# Side-chain changes in a nanobody designed against rare lipoprotein A

The starting design is a 113-residue nanobody with no reliably modelled position on its target, rare lipoprotein A from Enterobacterales. All structures and binding outcomes described here are computed predictions, with no experimental measurement behind them.

Target sequence: MSAPAAAASGRFVVQVGAVSDQTRAQQYQQRLSQQFSVPGRVIQNGAVWRIQLGPFASKAEASALQQRLQTEAQLQSFIASAQ

Starting nanobody: DVQLQASGGGSVQAGGSLRLSCVASQNVFSSFNDGWYRQVPGSQRERVALIIDDRTDYAGSVEGRFTISRDNAKNSIYLQMNNLKPEDSAVYYCRAFYLGSYWGQGTQVTVSS

Folding the sequences together gives this model.
């Protein structure tokens, strides 16, 4: 597994969902980051943990991952601010 | 193991409505790509409606006519289908994503002109 976190500054994330279980969210995020060779994180938002891939410096990079998620993993996603 | 049971299909004339239900054996419906797909024989299964985080995602051909909803207390998701067209005829499958995809057995929707 690559360690892209040091190069992962950016303003865009690809959000793939949210779940109420932090451990489950971390497992999903780690799996997707491994599969797509991208960094990721889980962020608490109230009672749920959002699963995000990125961050990316440009919307074009985020969109490219979004397309790969759809074609390779059959997952729909949203581009959101890294903030 | 996770099992999904889809129901609510049937035959209806164009312009009619149907409501599909999908009940899970466990609480597996989250905001993580759960929803409905459909398939006509000989074609790939296509997306109809999904719940992703706080958003819903609809195929363009059904937007404004179909509405997805979730009732976590009943471990269920639903698809309200209004103004049905013959093109909507297909087997409708529900999906839950939990370390992989789980699919219901399908429920047939047939819309006659």
């Amino acid at each position: 597994m690559s360690a892209p976190a040091a190069a992962a500054s950016g303003r865009f994330v690809v959000q793939v969902g949210a779940v109420s279980d932090q451990t489950r969210a971390q497992q999903y995020q780690q799996r997707l980051s491994q599969q797509f060779s991208v960094p990721g994180r889980v962020i608490q938002n109230g009672a749920v943990w959002r699963i995000q891939l990125g961050p990316f410096a440009s919307k074009a990079e985020a969109s490219a991952l979004q397309q790969r998620l759809q074609t390779e993993a059959q997952l729909q996603s949203f581009i959101a601010s890294a903030q | 193991d996770v099992q999904l049971q889809a129901s609510g299909g049937g035959s209806v004339q164009a312009g009619g409505s149907l409501r599909l239900s999908c009940v899970a054996s466990q609480n597996v419906f989250s905001s993580f790509n759960d929803g409905w797909y459909r398939q006509v024989p000989g074609s790939q299964r296509e997306r109809v409606a999904l719940i992703i985080d706080d958003r819903t995602d609809y195929a363009g051909s059904v937007e404004g006519r179909f509405t997805i909803s979730r009732d976590n207390a009943k471990n269920s998701i639903y698809l309200q289908m209004n103004n049905l067209k013959p093109e909507d005829s297909a087997v409708y499958y529900c999906r839950a994503f939990y370390l992989g995809s789980y699919w219901g057995q399908g429920t047939q929707v047939t819309v006659s002109s």

Residues are numbered sequentially along each chain, not by an antibody scheme. Every change is made in the binder.

## The three CDR loops

The first candidate combines D54K in CDR2 with R95V, Y98K and L99F in CDR3. As everywhere in the starting design, the original residues have no assignable contacts. The set is likely detrimental to predicted binding and is dropped.

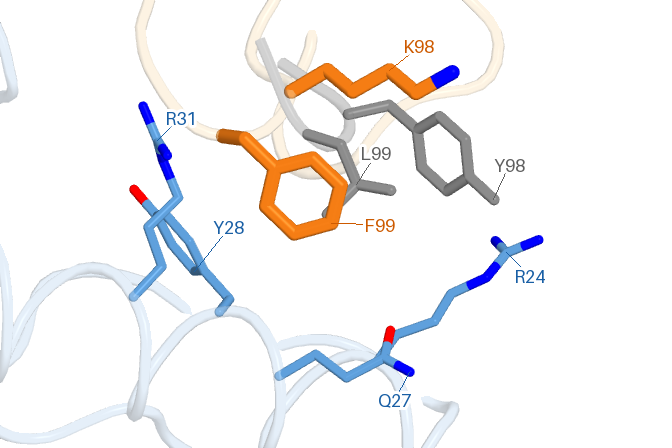
L99F and Y98K are shown with target R24, Q27, Y28 and R31, with old side chains in gray, new ones in orange and target residues in blue. These views use one predicted model apiece and draw its polar contacts as dashes; the discussion ignores those that don't recur across predictions.

D57G removes an acidic side chain from CDR2. It seems to hurt modelled binding. Glycine may loosen the backbone, but no dependable pose supports that reading.

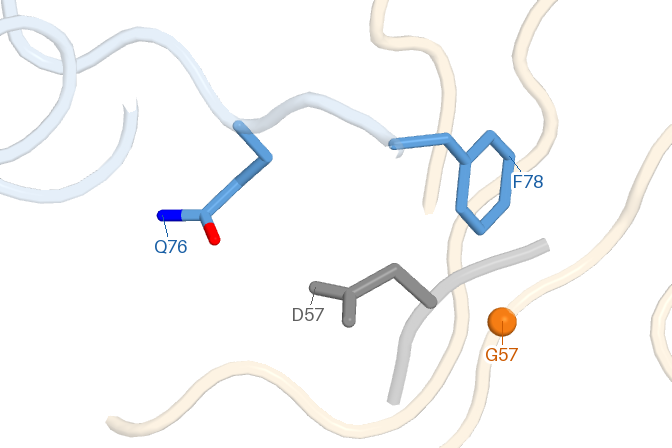
D57G is shown with target Q76 and F78.

N33S, I52V, D54K and Y98F alter all three loops. Predicted affinity declines, and the loss cannot be assigned to any one change.

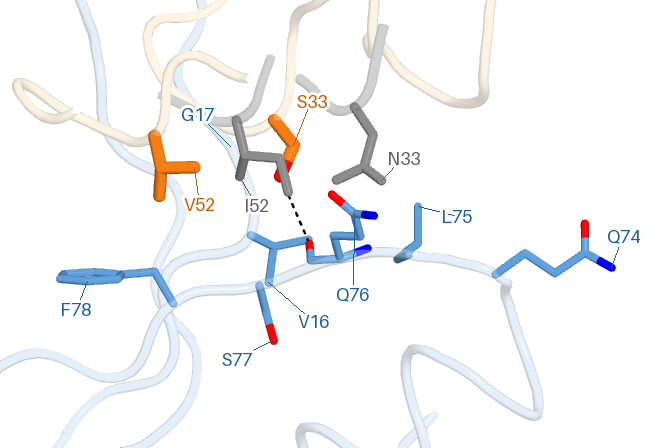
I52V and N33S are shown with target V16, G17 and Q74 through F78.

F32K exchanges an aromatic ring in CDR1 for a flexible, positive side chain. On evaluation, it hurts computed binding. The ring may supply useful hydrophobic surface in this version of the loop.

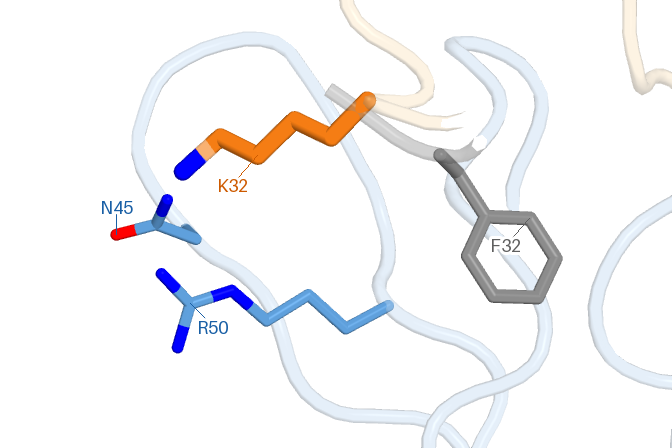
F32K is shown with target N45 and R50, the old binder laid onto the new pose.

The S31R variant, also built from the starting design, puts a positive charge one position earlier. It is predicted to be neither stronger nor weaker, and serine stays.

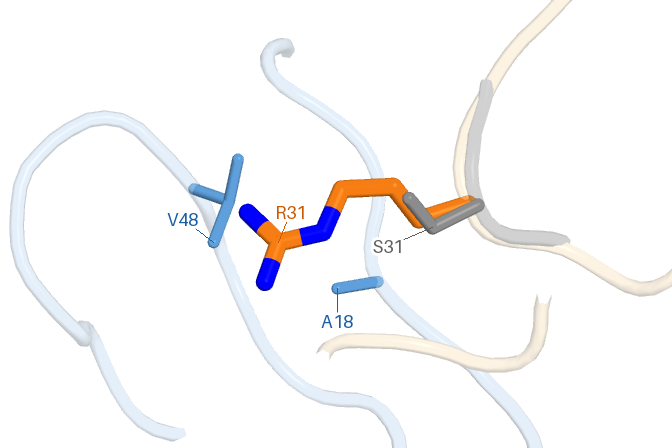
S31R is shown with target A18 and V48.

R95N shortens and neutralizes a CDR3 side chain. It is likely detrimental to modelled binding, which suggests a role for the arginine without identifying its partner.

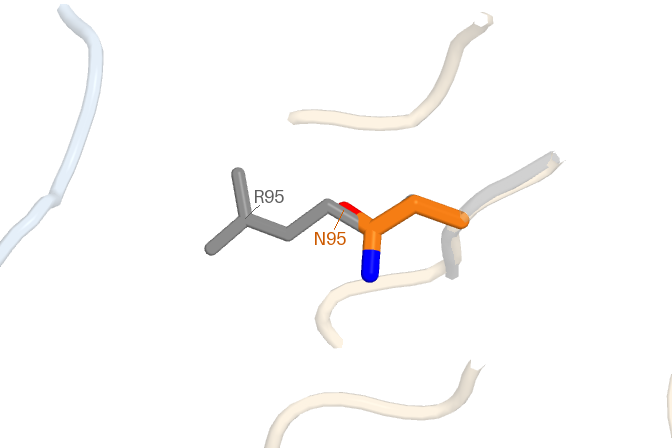
R95N is shown with the old binder laid onto the new pose and no target residue near enough to draw.

S31L, I52P, R55S and R95K come together. They seem to hurt predicted binding, for reasons the uncertain placement leaves open.

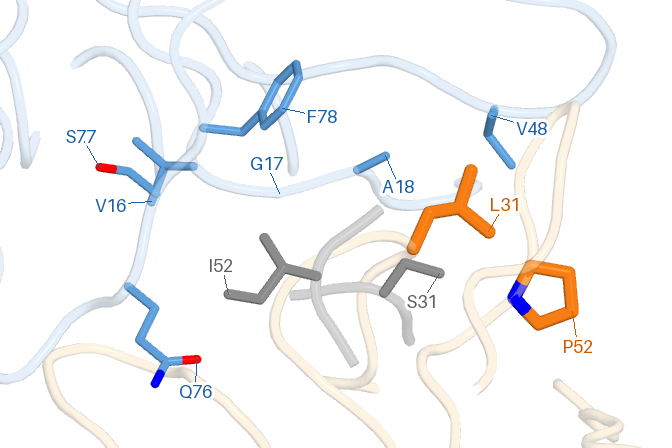
S31L and I52P are shown with target V16 through A18, V48 and Q76 through F78.

I52N and R55S put small polar residues in CDR2, while Y98L and L99F move an aromatic ring along CDR3. Expected affinity declines, again without contacts to explain it. The starting design remains the best design so far.

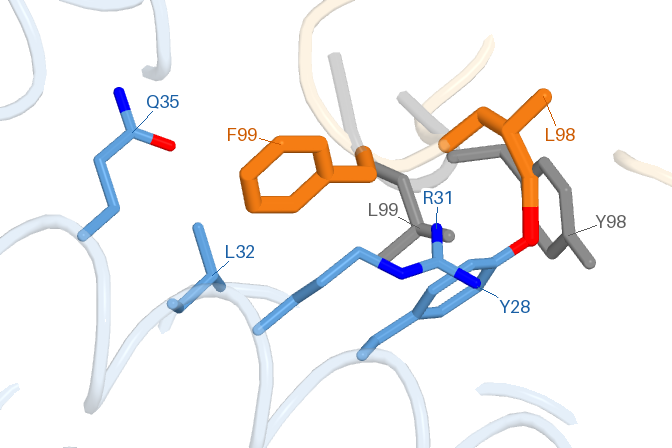
L99F and Y98L are shown with target Y28, R31, L32 and Q35, the old binder laid onto the new pose.

## CDR1, CDR2 and the target's strands

S30D adds a negative charge to CDR1, in place of a serine with no assignable partner. On evaluation, it helps predicted binding and is carried forward. The nanobody now has a well-defined pose, in which D30 rests against target V19, hydrogen-bonds to S20 and forms a salt bridge with R24. Pairing with this helical arginine plausibly helps to locate the loop.

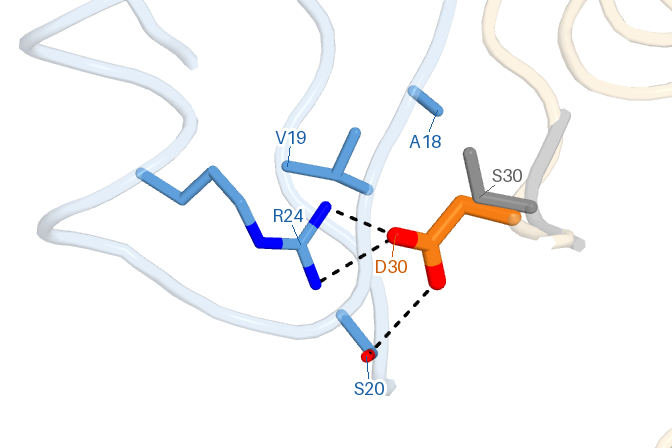
S30D is shown with target A18, V19, S20 and R24.

The next variant adds D53M and D57T to that design. Binder D53 forms a salt bridge with target R50, hydrogen-bonds to Q15 and lies against G17, A18 and F78, whereas binder D57 only grazes target Q76. The variant is the weaker binder in the model and is discarded.

Methionine preserves the packing but neither polar interaction, and T57 stays peripheral. Binder S31, D54 and L99 also lose polar links to target A18, R50 and Y28, respectively. Lost charge pairing around target R50 is a likely cause, although the two changes are not separated.

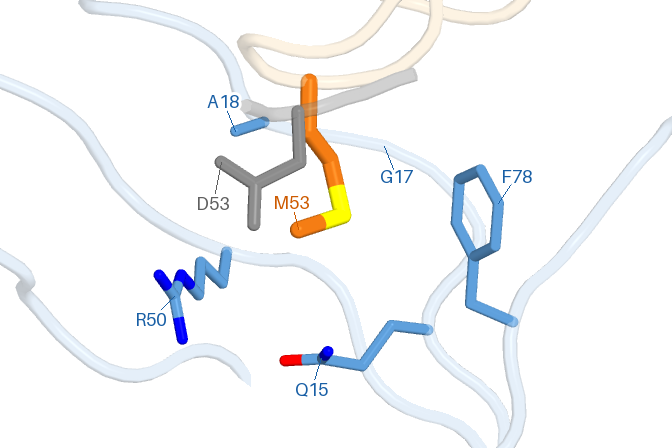
D53M is shown with target Q15, G17, A18, R50 and F78.

V28I, S31F, F32L and Y98N follow. In the binder, V28 has no lasting contact, S31 shares a backbone hydrogen bond with target A18, and Y98 leans on target R24. Binder F32 covers a patch between strands and helix, formed by target V16, G17, V19, Y28 and I51. Relative to the best design so far, the set is likely beneficial for predicted binding, and all four changes are kept.

Binder F31 now covers that same patch while retaining the backbone bond, and L32 lies against target A18. Binder N98 hydrogen-bonds to target R24 and Y28, while I28 remains unengaged. Elsewhere, binder I52 and L99 gain packing on target S77 and R31, respectively, but D30 loses target V19 and S20, and N33 loses target L75. The patch thus holds a phenylalanine in both designs. Position 31 may present the ring better, though the new hydrogen bonds could also explain the gain.

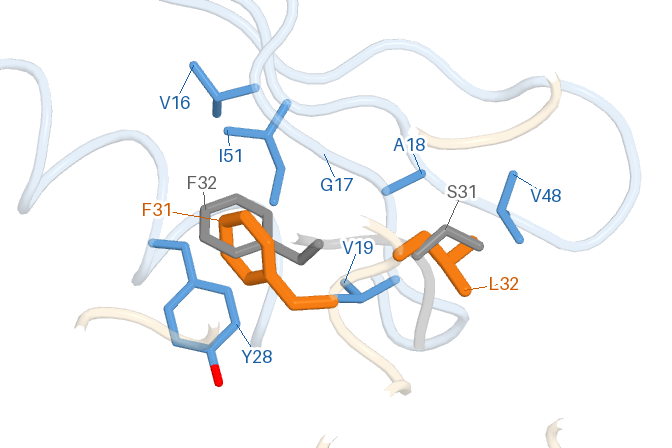
F32L and S31F are shown with target V16 through V19, Y28, V48 and I51.

L32R replaces the leucine lying against target A18. It seems to help modelled binding greatly and is retained. Arginine keeps that contact, reaches target V48 and hydrogen-bonds to the A18 backbone, although binder N98 loses its bond to target R24.

A long aliphatic stem ending in hydrogen-bond donors probably suits this stretch of strand. The earlier F32K also introduces a positive charge, but removes the ring with no F31 to take its place, which may explain the opposite result.

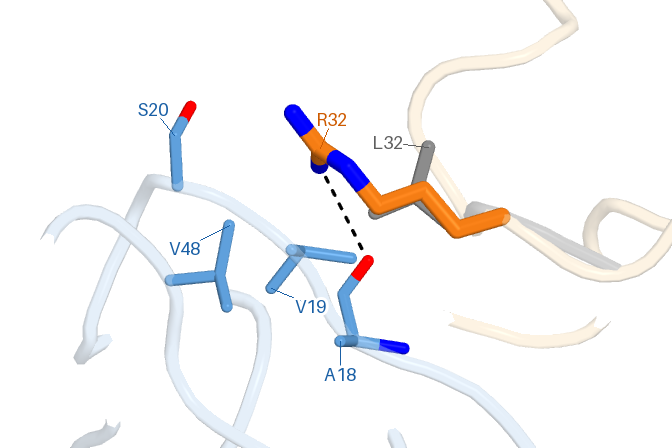
L32R is shown with target A18, V19, S20 and V48.

## The loops beside the target's helix

D30T, F31N, F97Y and L99R are made together. Binder D30 pairs with target R24, and F31 covers the hydrophobic patch. In CDR3, F97 contacts target L75, and L99 contacts target Y28 and R31. Predicted affinity declines sharply, and the set is rejected.

No reliable pose remains. Asparagine may cover the patch poorly, and arginine at binder position 99 may be repelled by the helix's arginines, but neither effect is isolated.

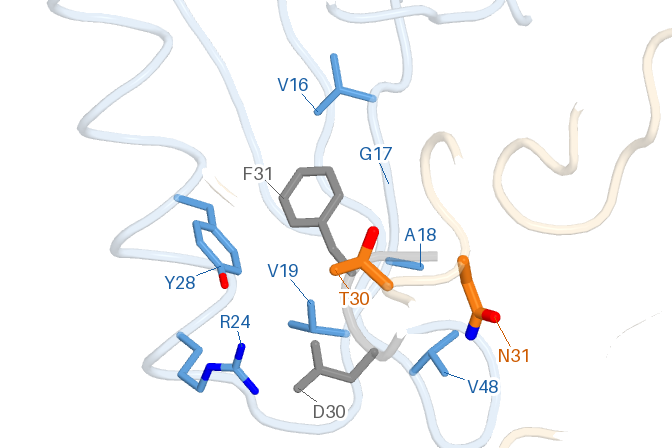
F31N and D30T are shown with target V16 through V19, R24, Y28 and V48, the variant laid onto the earlier design's pose.

R55Y replaces an arginine resting on target F78, while L99E replaces the leucine against target Y28 and R31. Evaluated together, they help computed binding, and both are carried forward.

Binder E99 forms salt bridges with target R24 and R31 and still contacts Y28, while binder Y55 stays against target F78. Framework R47 gains a hydrogen bond to target Q76, and binder N98 switches its bond from target Y28 to R24. Charge complementarity with the basic helix is a plausible explanation, though aromatic packing by Y55 may contribute.

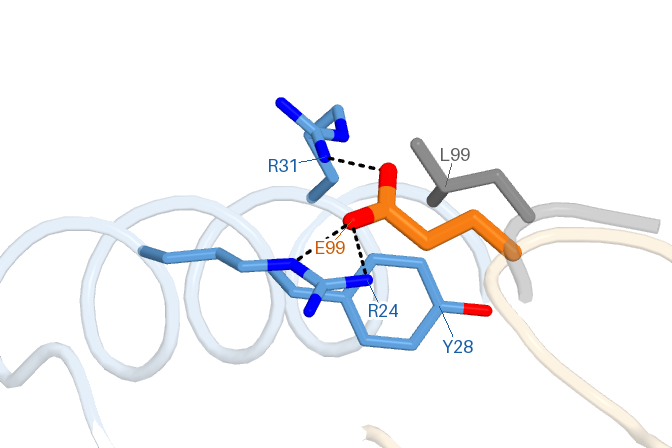
L99E is shown with target R24, Y28 and R31.

## The target's sheet and adjoining loop

The N33G variant, built from the best design so far, removes a side chain that hydrogen-bonds to the backbone of target V16 and Q76. It is predicted to be much the weaker binder and is not kept. Its placement becomes uncertain, suggesting that the asparagine anchors CDR1 between the target's strand and loop. Glycine's flexibility may add to the cost.

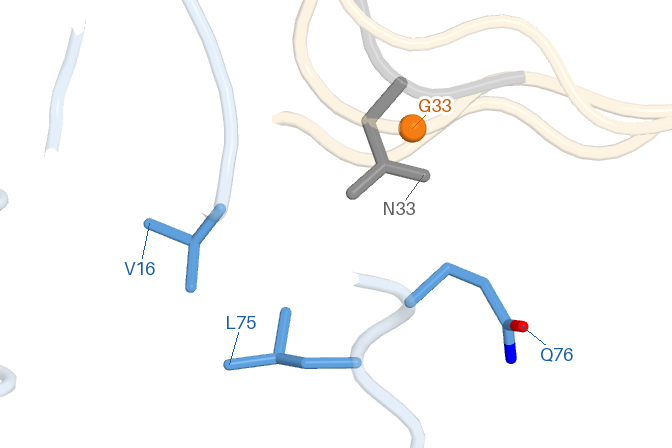
N33G is shown with target V16, L75 and Q76.

D53G and Y55G strip side chains from CDR2, where D53 touches target A18 and pairs with R50, and Y55 meets target F78. The pair is likely very detrimental to predicted binding and is dropped. The model no longer settles on a pose. Lost charge pairing would agree with the D53M candidate, but lost packing and a looser loop could also be responsible.

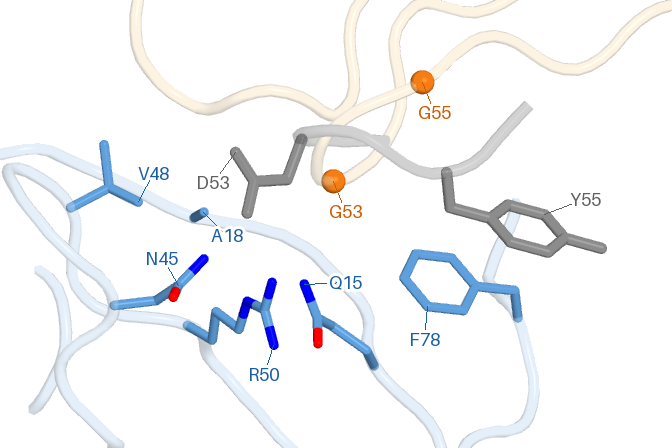
D53G and Y55G are shown with target Q15, A18, N45, V48, R50 and F78.

F31R, L50I, D53V and R95N span all three loops. Binder F31 occupies the hydrophobic patch, L50 touches target Q76, D53 pairs with target R50, and R95 hydrogen-bonds to the backbone of target Q74. The combination seems to hurt modelled binding severely and is discarded. No contacts can be assigned afterwards. Placing a charge on the patch and removing polar anchors are both plausible costs, and R95N alone is already unfavorable in the starting design.

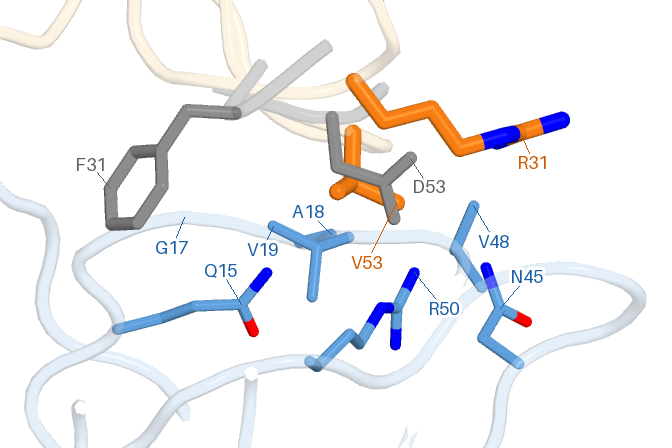
F31R and D53V are shown with target Q15, G17 through V19, N45, V48 and R50, the variant laid onto the earlier design's pose.

## The whole interface

The best design overall carries V28I, S30D, S31F, F32R, R55Y, Y98N and L99E. It is predicted to bind far better than the start, and its interface is modelled with confidence.

Final nanobody: DVQLQASGGGSVQAGGSLRLSCVASQNIFDFRNDGWYRQVPGSQRERVALIIDDYTDYAGSVEGRFTISRDNAKNSIYLQMNNLKPEDSAVYYCRAFNEGSYWGQGTQVTVSS

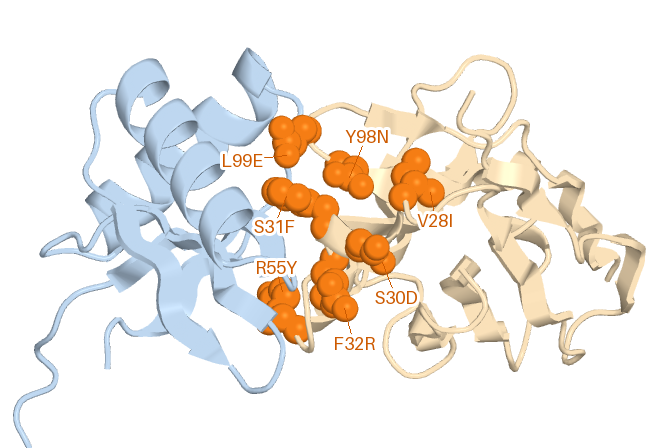
The final complex is shown with the target in pale blue, the binder in pale orange and side chains that differ from the start as orange spheres.

In CDR1, the predictions favor an aromatic ring at position 31 over target G17, V19, Y28 and I51, with a backbone hydrogen bond to A18. Beside it they favor side chains that bond to the target's backbone: arginine at 32 for A18, and asparagine at 33 for V16 and Q76. Both preferences rest on single changes. Aspartate at 30 helps when introduced, although it is not among the final contacts.

Evidence for the other loops comes mostly from combined changes and modelled contacts. The predictions favor acids facing the target's arginines, with binder D53 opposite target R50 and binder E99 opposite target R24 and R31, supported by a polar N98. Hydrophobic or aromatic residues at binder positions 50, 52, 55 and 97 cover target L75 through F78, while binder R47 and R95 hydrogen-bond to target Q76 and Q74. The predictions disfavor glycine at 33, along with combinations that replace the ring at 31 with a polar group, remove the acid at 53 or put a positive charge at 99.